The target is a bacterial VOC family protein.

Target sequence: MSGKIAWTDLTVADAQSIRDFYSNVVGWEPEAVRMGEYDDFNMVAPGSNEPSAGICHARGSNADLPPVWMIYITVDDLQKSLEECQRLGGKVLKPPRENSQYAVIEDPAGAICTLYQQ

Starting nanobody, numbered sequentially along the chain: QVQLVEYGGGSVQAGGYLRLSCVASGSISSFDLMGWYRQAPGKERELVASIFSDGDTYYADSVKGRFTISRDNAKNTVYLQMNSLKPEDTAVYYCAAFFGGRPDKPYWGQGTQVTVSS

Here is the predicted structure of the unmutated complex.
């Protein structure tokens, strides 16, 4: 389904510390997901059985992501959306790898989000 | 949608070997992180090995030196070579792929049974 905000997450250098910050500030309960030698976290609101947001380490391909809350907006055709983004004055900050399903863009106002092809 | 299908499970004697493969319907290079997890009866699913798109790897202590993970982007396939198998390796093995390193929505395979007899 195109145009939906499908996910939101935060990518930071110390996801464990920021996990604890948001647990105390908003009452989220973390569920750890082992990614390798480190864990990333799905944050679950009290009374929910589904994650509200992710808190992730800036590792691997995510090492250069800004530490801002990132929304992931679904599109039907990522390449066409990126062409329209550039045509309309936006920028592609993190292009898709060949056949990859996402890209990070900046709109003409400077706002950053991720486009994700489902 | 991406689909992951595991192959190569079966029954072997202790000290034997098996090679698991996981074939993706989409391009494997779209995923920054892929891994093999396993779940024995009555136990929680645990990470066995993972591989980043740049080739960096992680292995659980229990399998280091015995298991090798690799990926072949041309065949859209991730492999787990399992040598020197032990009865405690008996489990259902699942392939997982993580979009952009996100922990909330991995793609999972259906699982393949590995049984190691003493």
């Amino acid at each position: 389904m195109s145009g939906k905000i499908a996910w939101t997450d935060l990518t930071v250098a110390d996801a464990q510390s920021i996990r604890d910050f948001y647990s105390n500030v908003v009452g989220w309960e973390p569920e750890a997901v082992r990614m390798g030698e480190y864990d990333d976290f799905n944050m679950v609101a009290p009374g929910s059985n589904e994650p509200s947001a992710g808190i992730c380490h800036a590792r691997g391909s995510n090492a250069d992501l800004p530490p801002v809350w990132m929304i992931y907006i679904t599109v039907d055709d990522l390449q066409k959306s990126l062409e329209e983004c550039q045509r309309l004055g936006g920028k592609v900050l993190k292009p898709p790898r060949e056949n990859s399903q996402y890209a990070v863009i900046e709109d003409p106002a400077g706002a950053i989000c991720t486009l994700y092809q489902q | 949608q991406v689909q992951l299908v595991e192959y190569g499970g079966g029954s072997v004697q202790a000290g034997g070997y098996l090679r698991l493969s996981c074939v993706a319907s989409g391009s494997i290079s779209s995923f920054d992180l892929m891994g093999w997890y396993r779940q024995a009866p009555g136990k929680e699913r645990e990470l066995v090995a993972s591989i980043f798109s740049d080739g960096d790897t992680y292995y659980a202590d229990s399998v280091k030196g015995r298991f090798t993970i690799s990926r072949d982007n041309a065949k859209n396939t991730v492999y787990l070579q399992m040598n020197s198998l032990k009865p405690e390796d008996t489990a259902v093995y699942y392939c997982a792929a993580f979009f952009g390193g996100r922990p909330d929505k991995p793609y999972w395979g259906q699982g393949t049974q590995v049984t190691v007899s003493s």

Every structure and outcome here comes from computation, not from laboratory measurement.

Problem: Is the binder with Ser50Gln in CDR2 predicted to bind less or more avidly than the reference, the best design so far?

Solution: Less avidly, by prediction, so the starting design remains the reference. Neither has a reliable modelled pose, so no contact explains the cost of this longer polar side chain.

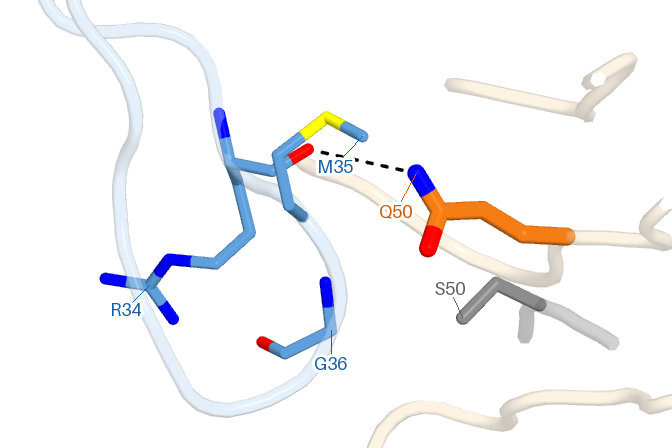
Ser50Gln near target Arg34, Met35 and Gly36, with the old side chain gray, the new one orange and target residues blue. In every panel, a dashed line is a polar contact in that particular model; the text goes by what most predictions agree on, which may be fewer bonds.

Problem: How does Phe31Ile/Tyr58Gly/Gly101Asp/Pro103Ser, spanning all three CDRs, change predicted binding?

Solution: It erodes predicted binding and is dropped. Two aromatic rings go, while CDR3 gains a charge and loses a rigid proline. With the pose still uncertain, no single mutation can be blamed.

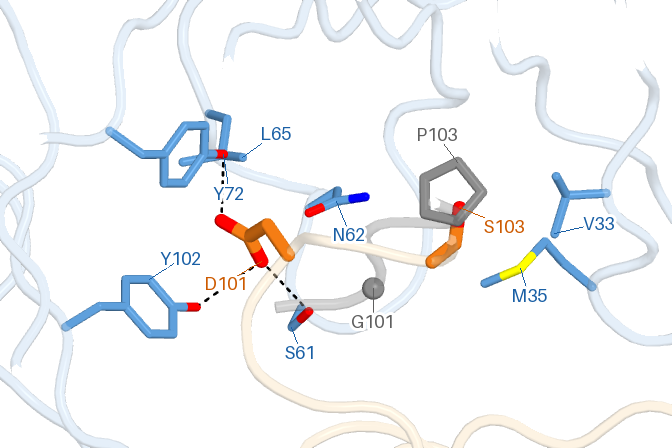
Pro103Ser and Gly101Asp with target Val33, Met35, Asn62 and Tyr72.

Problem: Does Tyr107Trp, at the end of CDR3, strengthen the binder's modelled hold on the target?

Solution: No, predicted binding stays roughly where it was, and Tyr107 is retained. The larger ring brings no well-defined pose.

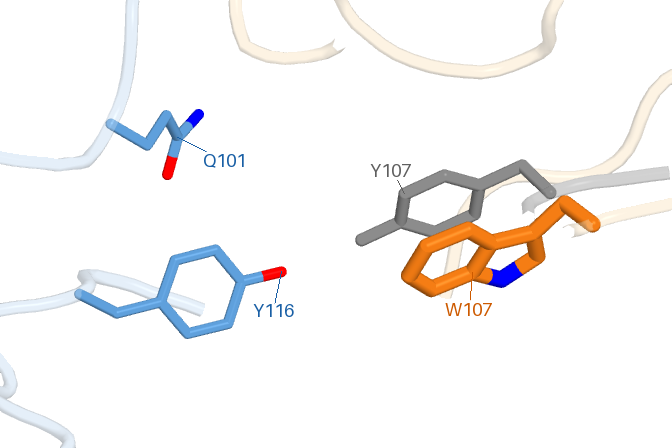
Tyr107Trp with target Gln101 and Tyr116.

Problem: Is Ser27Gly/Ser30Lys/Arg102Asp/Pro103Leu, in CDR1 and CDR3, expected to give the target a stronger partner than the reference?

Solution: No, a weaker one is predicted, and the reference stands. This step adds a positive charge to CDR1 and reverses one in CDR3, but the binder's placement is too uncertain to tie the result to either.

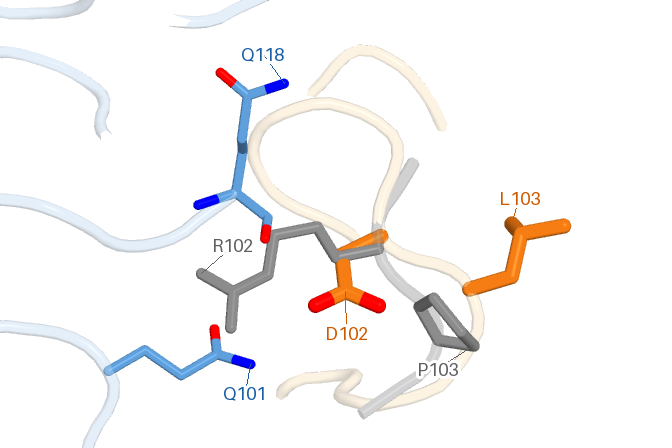
Arg102Asp and Pro103Leu with target Gln101 and Gln118, the old binder overlaid on the new pose.

Problem: For predicted binding, is Phe99Trp in CDR3 an upgrade or a downgrade?

Solution: Neither; it is computed to be a sideways move, so Phe99 stays. Tryptophan offers more aromatic surface, yet the binder still finds no dependable position.

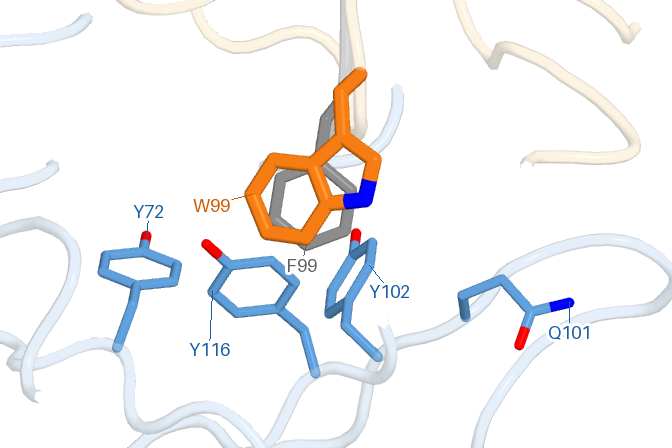
Phe99Trp with target Tyr72, Gln101, Tyr102 and Tyr116.

Problem: Is the CDR3 variant Tyr107Met predicted to bind less or more avidly than the reference?

Solution: About equally avidly in the model, and it is not adopted. The pose remains unresolved. Since a flexible chain and a larger ring both change little, position 107 seems not to be what limits this design.

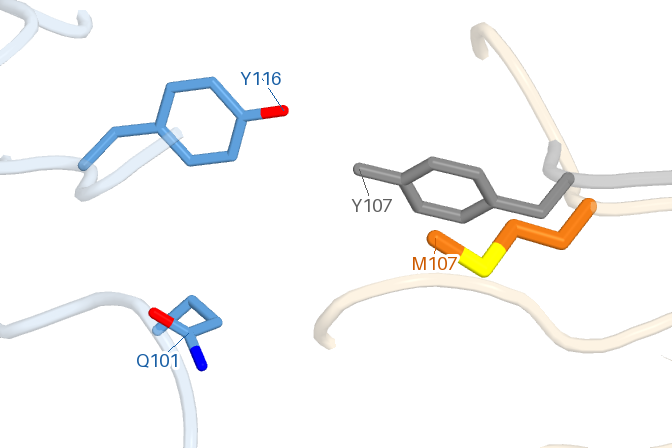
Tyr107Met with target Gln101 and Tyr116.

Problem: What does Phe31Leu/Leu33Ile/Tyr58Glu/Phe99Tyr, across the three CDRs, do to predicted binding?

Solution: It erodes predicted binding and is discarded. Trading CDR2's tyrosine for an acid is the sharpest chemical change, but there are no trustworthy contacts to separate its effect from the others.

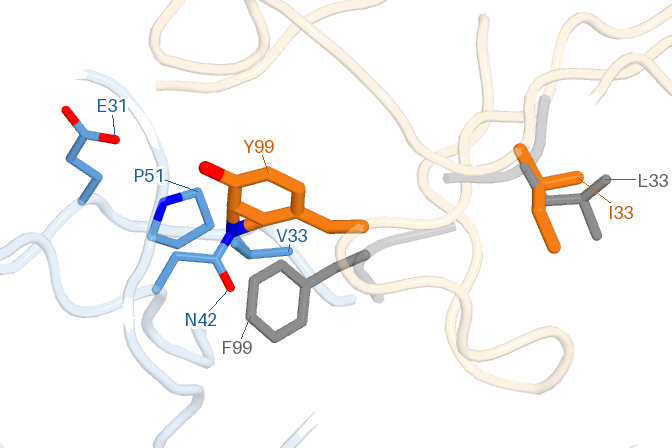
Phe99Tyr and Leu33Ile with target Glu31, Val33, Asn42 and Pro51, the old binder overlaid on the new pose.

Problem: Does Ser50Asp in CDR2 strengthen the modelled hold on the target?

Solution: No, predicted binding gets weaker, and Ser50 stays. There is again no reliable pose. Both glutamine and aspartate do worse than serine, which may mean that this position has little room.

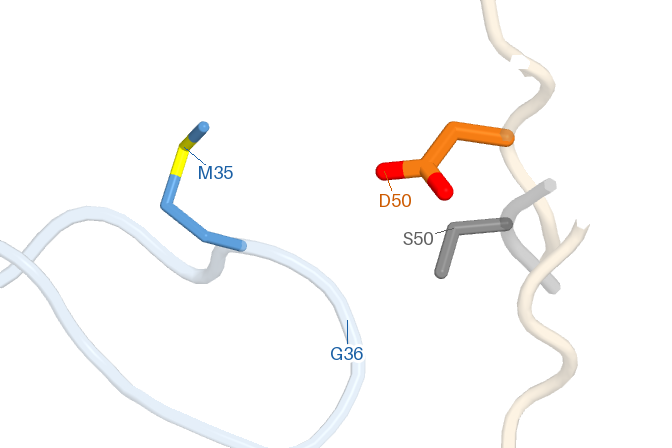
Ser50Asp with target Met35 and Gly36.

Problem: Is Leu33Ala/Tyr58Asn/Phe99Tyr/Gly100Asp, touching every CDR, expected to make a stronger partner?

Solution: No, the prediction is a weaker one, so the reference is unchanged. Nonpolar surface shrinks in CDR1 and CDR2, and an acid replaces a flexible CDR3 glycine. The unsettled pose leaves the cause open.

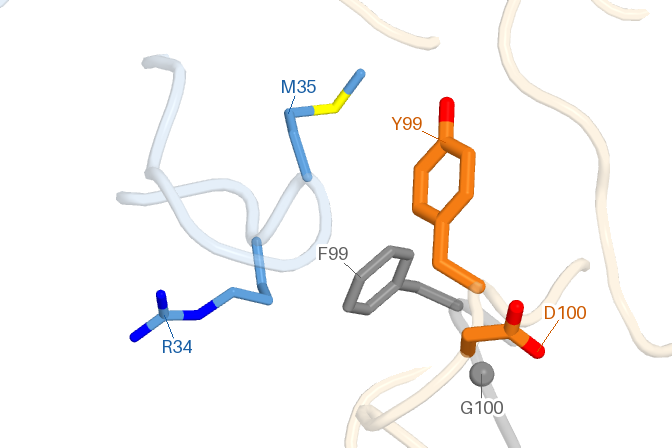
Phe99Tyr and Gly100Asp with target Arg34 and Met35, the old binder overlaid on the new pose.

Problem: For predicted binding, is Leu33Glu in CDR1 an upgrade or a downgrade?

Solution: A predicted downgrade, and Leu33 is kept. No credible pose emerges, but this lone mutation suggests that position 33 takes a hydrophobic side chain better than an acidic one.

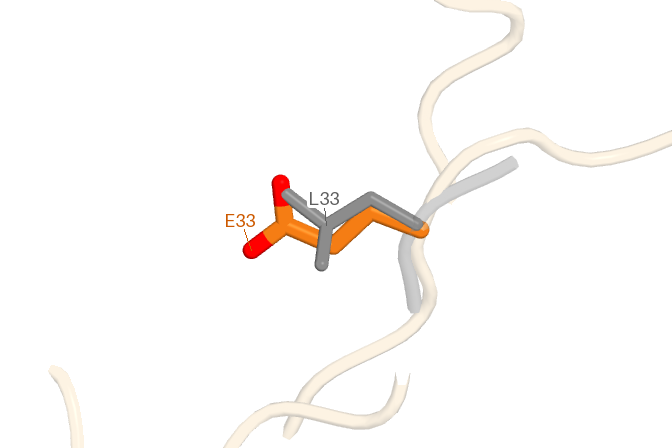
Leu33Glu, the old binder overlaid on the new pose, with no target residue close enough to draw.

Problem: Is the CDR1 variant Ser30Asn predicted to bind less or more avidly than the reference?

Solution: More avidly, the model says, and it becomes the reference. A well-defined pose now appears, in which the binder's Asn30 rests against target Gln101 and hydrogen-bonds to its backbone. The amide reaches farther than serine's hydroxyl, which plausibly helps the binder settle.

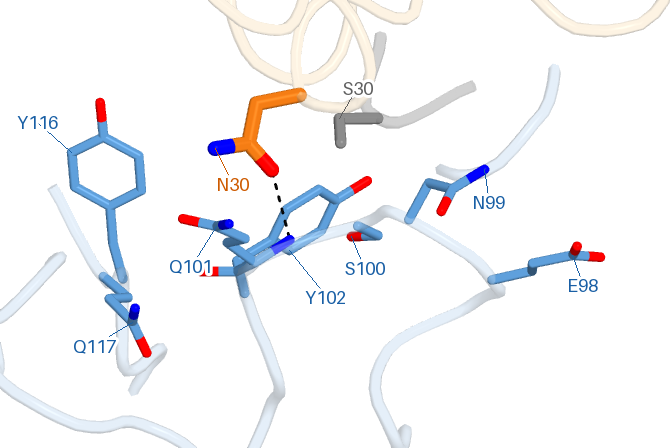
Ser30Asn with target Asn99, Ser100, Gln101 and Tyr102.

Problem: How does Asp104Glu in CDR3 change predicted binding?

Solution: It boosts predicted binding greatly and joins Ser30Asn in the reference. Asp104 lay against target Trp7 and made a backbone hydrogen bond to target Asn42. Glu104 gives up that bond but packs against target Trp7, Asp9 and Gly54. Both acids sit near the like charge of Asp9, so the benefit probably comes from the extra methylene fitting these strands better.

Elsewhere, the binder's Asn30 gains contact with target Ser100, while its Phe99 leaves target Tyr72 and its Arg102 stops packing on target Asp9.

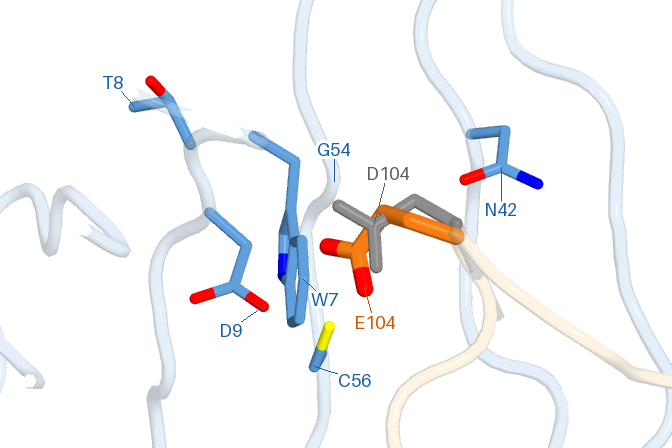
Asp104Glu with target Trp7, Asp9, Asn42 and Gly54.

Problem: Does Leu33Phe/Phe99Tyr/Gly101Pro/Arg102Ile, in CDR1 and CDR3, strengthen the modelled hold on the target?

Solution: Yes, predicted binding strengthens, and all four mutations are carried forward. The pose shifts. The binder's Phe33 lies on target Met35, as leucine did, and position 99 moves from target Trp7, Tyr102 and Tyr116 to Arg97 and Ser100. Gly101 only grazed the target, whereas Pro101 sits against target Tyr72 and Tyr102. Arg102 had a salt bridge to target Asp9 and hydrogen bonds to Thr11 and Asn62; Ile102 instead meets target Trp7 and Tyr72.

The binder's Glu104 regains the backbone bond to target Asn42 and adds packing on Phe41 and Asn42, while CDR1's Ser29 and Asn30 lose contacts. Nonpolar packing on the target's rings may outweigh the lost polar bonds, though no mutation can be credited alone.

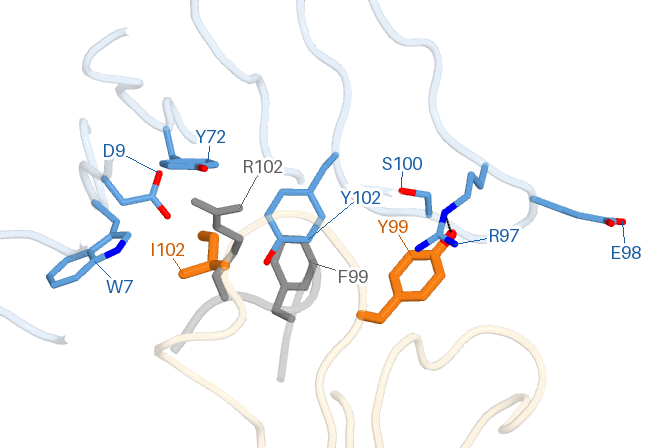
Arg102Ile and Phe99Tyr with target Trp7, Asp9, Tyr72, Arg97 and Ser100.

Problem: Is Phe52Tyr/Tyr58Trp/Gly100Lys/Pro101Glu, in CDR2 and CDR3, expected to give the target a stronger partner?

Solution: No, a far weaker one is predicted, and it is set aside. The binder no longer has a reliable pose. In the reference, its Phe52 touches target Tyr38, Tyr58 covers target Gly36 and Glu37, and Gly100 bonds through its backbone to target Asn62. Putting an acid where proline met two target tyrosines is a plausible cost, but the other mutations could also contribute.

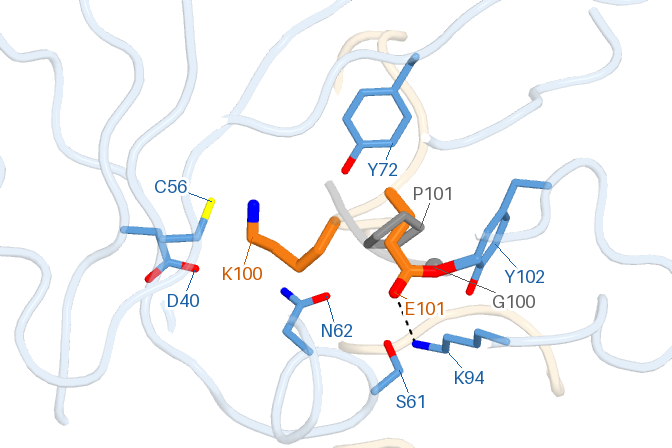
Pro101Glu and Gly100Lys with target Asp40, Asn62, Tyr72 and Tyr102.

Problem: For predicted binding, is Glu104Val in CDR3 an upgrade or a downgrade?

Solution: A large predicted downgrade, so Glu104 stays. Glutamate hydrogen-bonds to target Trp7 and packs along Asp9, Phe41, Asn42, Gly54 and Cys56. Valine keeps the backbone bond to Asn42 and touches Trp7, Asp40 and Cys56, but cannot hydrogen-bond through its side chain. As the pose shifts, the binder's Phe52 and Tyr99 lose their partners, though its Phe98 reaches target Val33. Glutamate's length and polar tip appear to matter more than relieving the repulsion from Asp9.

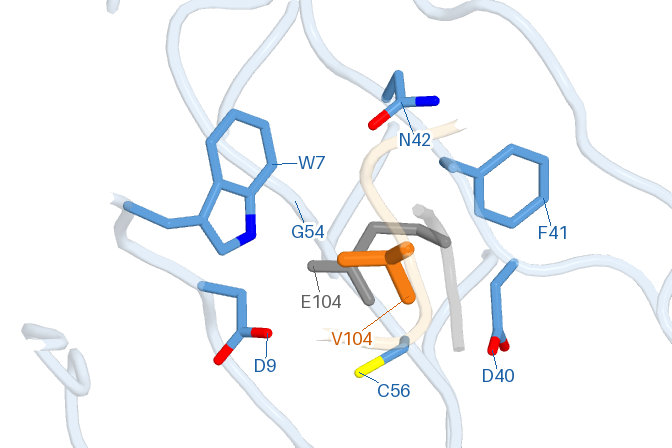
Glu104Val with target Trp7, Asp9, Phe41, Asn42 and Cys56.

Problem: Is Asn30Tyr/Asp32Thr/Tyr99Trp/Ile102Lys, in CDR1 and CDR3, predicted to bind less or more avidly than the reference?

Solution: Far less avidly, by prediction, and it is not kept. The pose becomes uncertain. The binder's Asn30 had no stable contact to lose, but its Asp32 formed a salt bridge with target Arg97 and a hydrogen bond with Ser61. Threonine cannot supply that charge, tryptophan adds bulk where Tyr99 met target Arg97 and Ser100, and lysine charges a position that faced aromatic rings. Any of these could hurt.

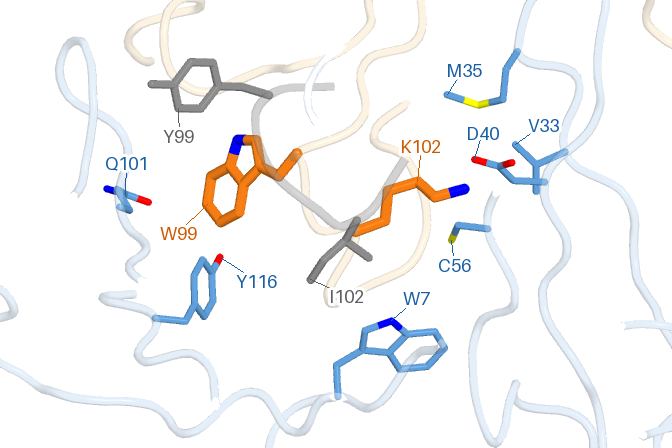
Ile102Lys and Tyr99Trp with target Trp7, Met35, Asp40 and Tyr116.

Problem: How does Tyr99Leu/Pro101Glu/Pro103Ile/Glu104Phe, all in CDR3, change predicted binding?

Solution: It erodes predicted binding severely, and the reference stands. In a shifted pose, the binder's Leu99 moves to target Tyr116, and Glu101 trades the target's tyrosines for Asn62. Ile103 keeps proline's contacts with target Asp40 and Cys56, adding Met35 and Phe41. Phe104 touches target Trp7 and Pro51 but makes neither of glutamate's hydrogen bonds. The binder's Gly100, Lys105 and Pro106 also lose contacts. Losing Glu104 is a likely contributor, given the valine result.

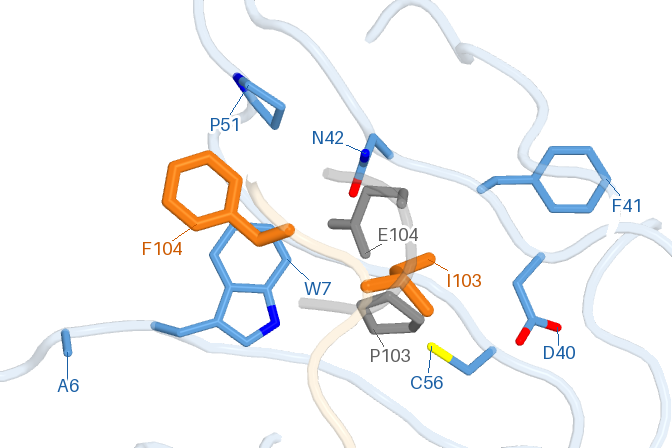
Glu104Phe and Pro103Ile with target Trp7, Asp40, Phe41 and Pro51, the old binder overlaid on the new pose.

The best design overall carries Ser30Asn/Leu33Phe/Phe99Tyr/Gly101Pro/Arg102Ile/Asp104Glu. It has a confidently modelled interface and is predicted to bind far better than the start.

Final sequence: QVQLVEYGGGSVQAGGYLRLSCVASGSISNFDFMGWYRQAPGKERELVASIFSDGDTYYADSVKGRFTISRDNAKNTVYLQMNSLKPEDTAVYYCAAFYGPIPEKPYWGQGTQVTVSS

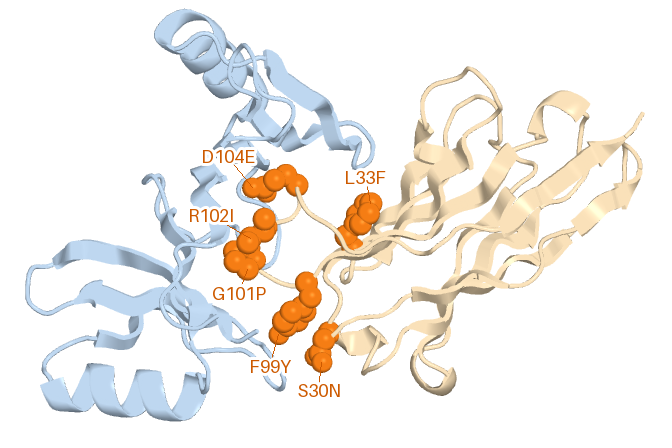
The final complex, target pale blue and binder pale orange, with side chains that differ from the start as orange spheres.

The predictions favor a binder whose CDR3 lies across the target's strands. The clearest preference is glutamate at binder position 104, long enough to pack widely and able to hydrogen-bond to target Trp7. Beside it, nonpolar Pro101 and Ile102 cover target Trp7, Tyr72 and Tyr102, with Tyr99 on target Arg97, although these arrived together. The binder's Asp32 supplies an acid for that same arginine.

A second patch centers on target Met35, which meets the binder's hydrophobic Phe33, Phe98 and framework Leu47. The binder's Ser50 and framework Tyr37 offer hydroxyls to the backbone of target Met35 and Arg34, respectively, while its aromatic Phe52 and Tyr58 cover the adjoining loop. Asn30 helps a pose emerge but ends without a steady contact.

The predictions argue against aspartate or valine at binder position 104, glutamine or aspartate at 50, and glutamate at 33. Glutamate at 101, lysine at 102 and replacing Asp32 or Tyr58 also look unfavorable, though they appear only alongside other mutations.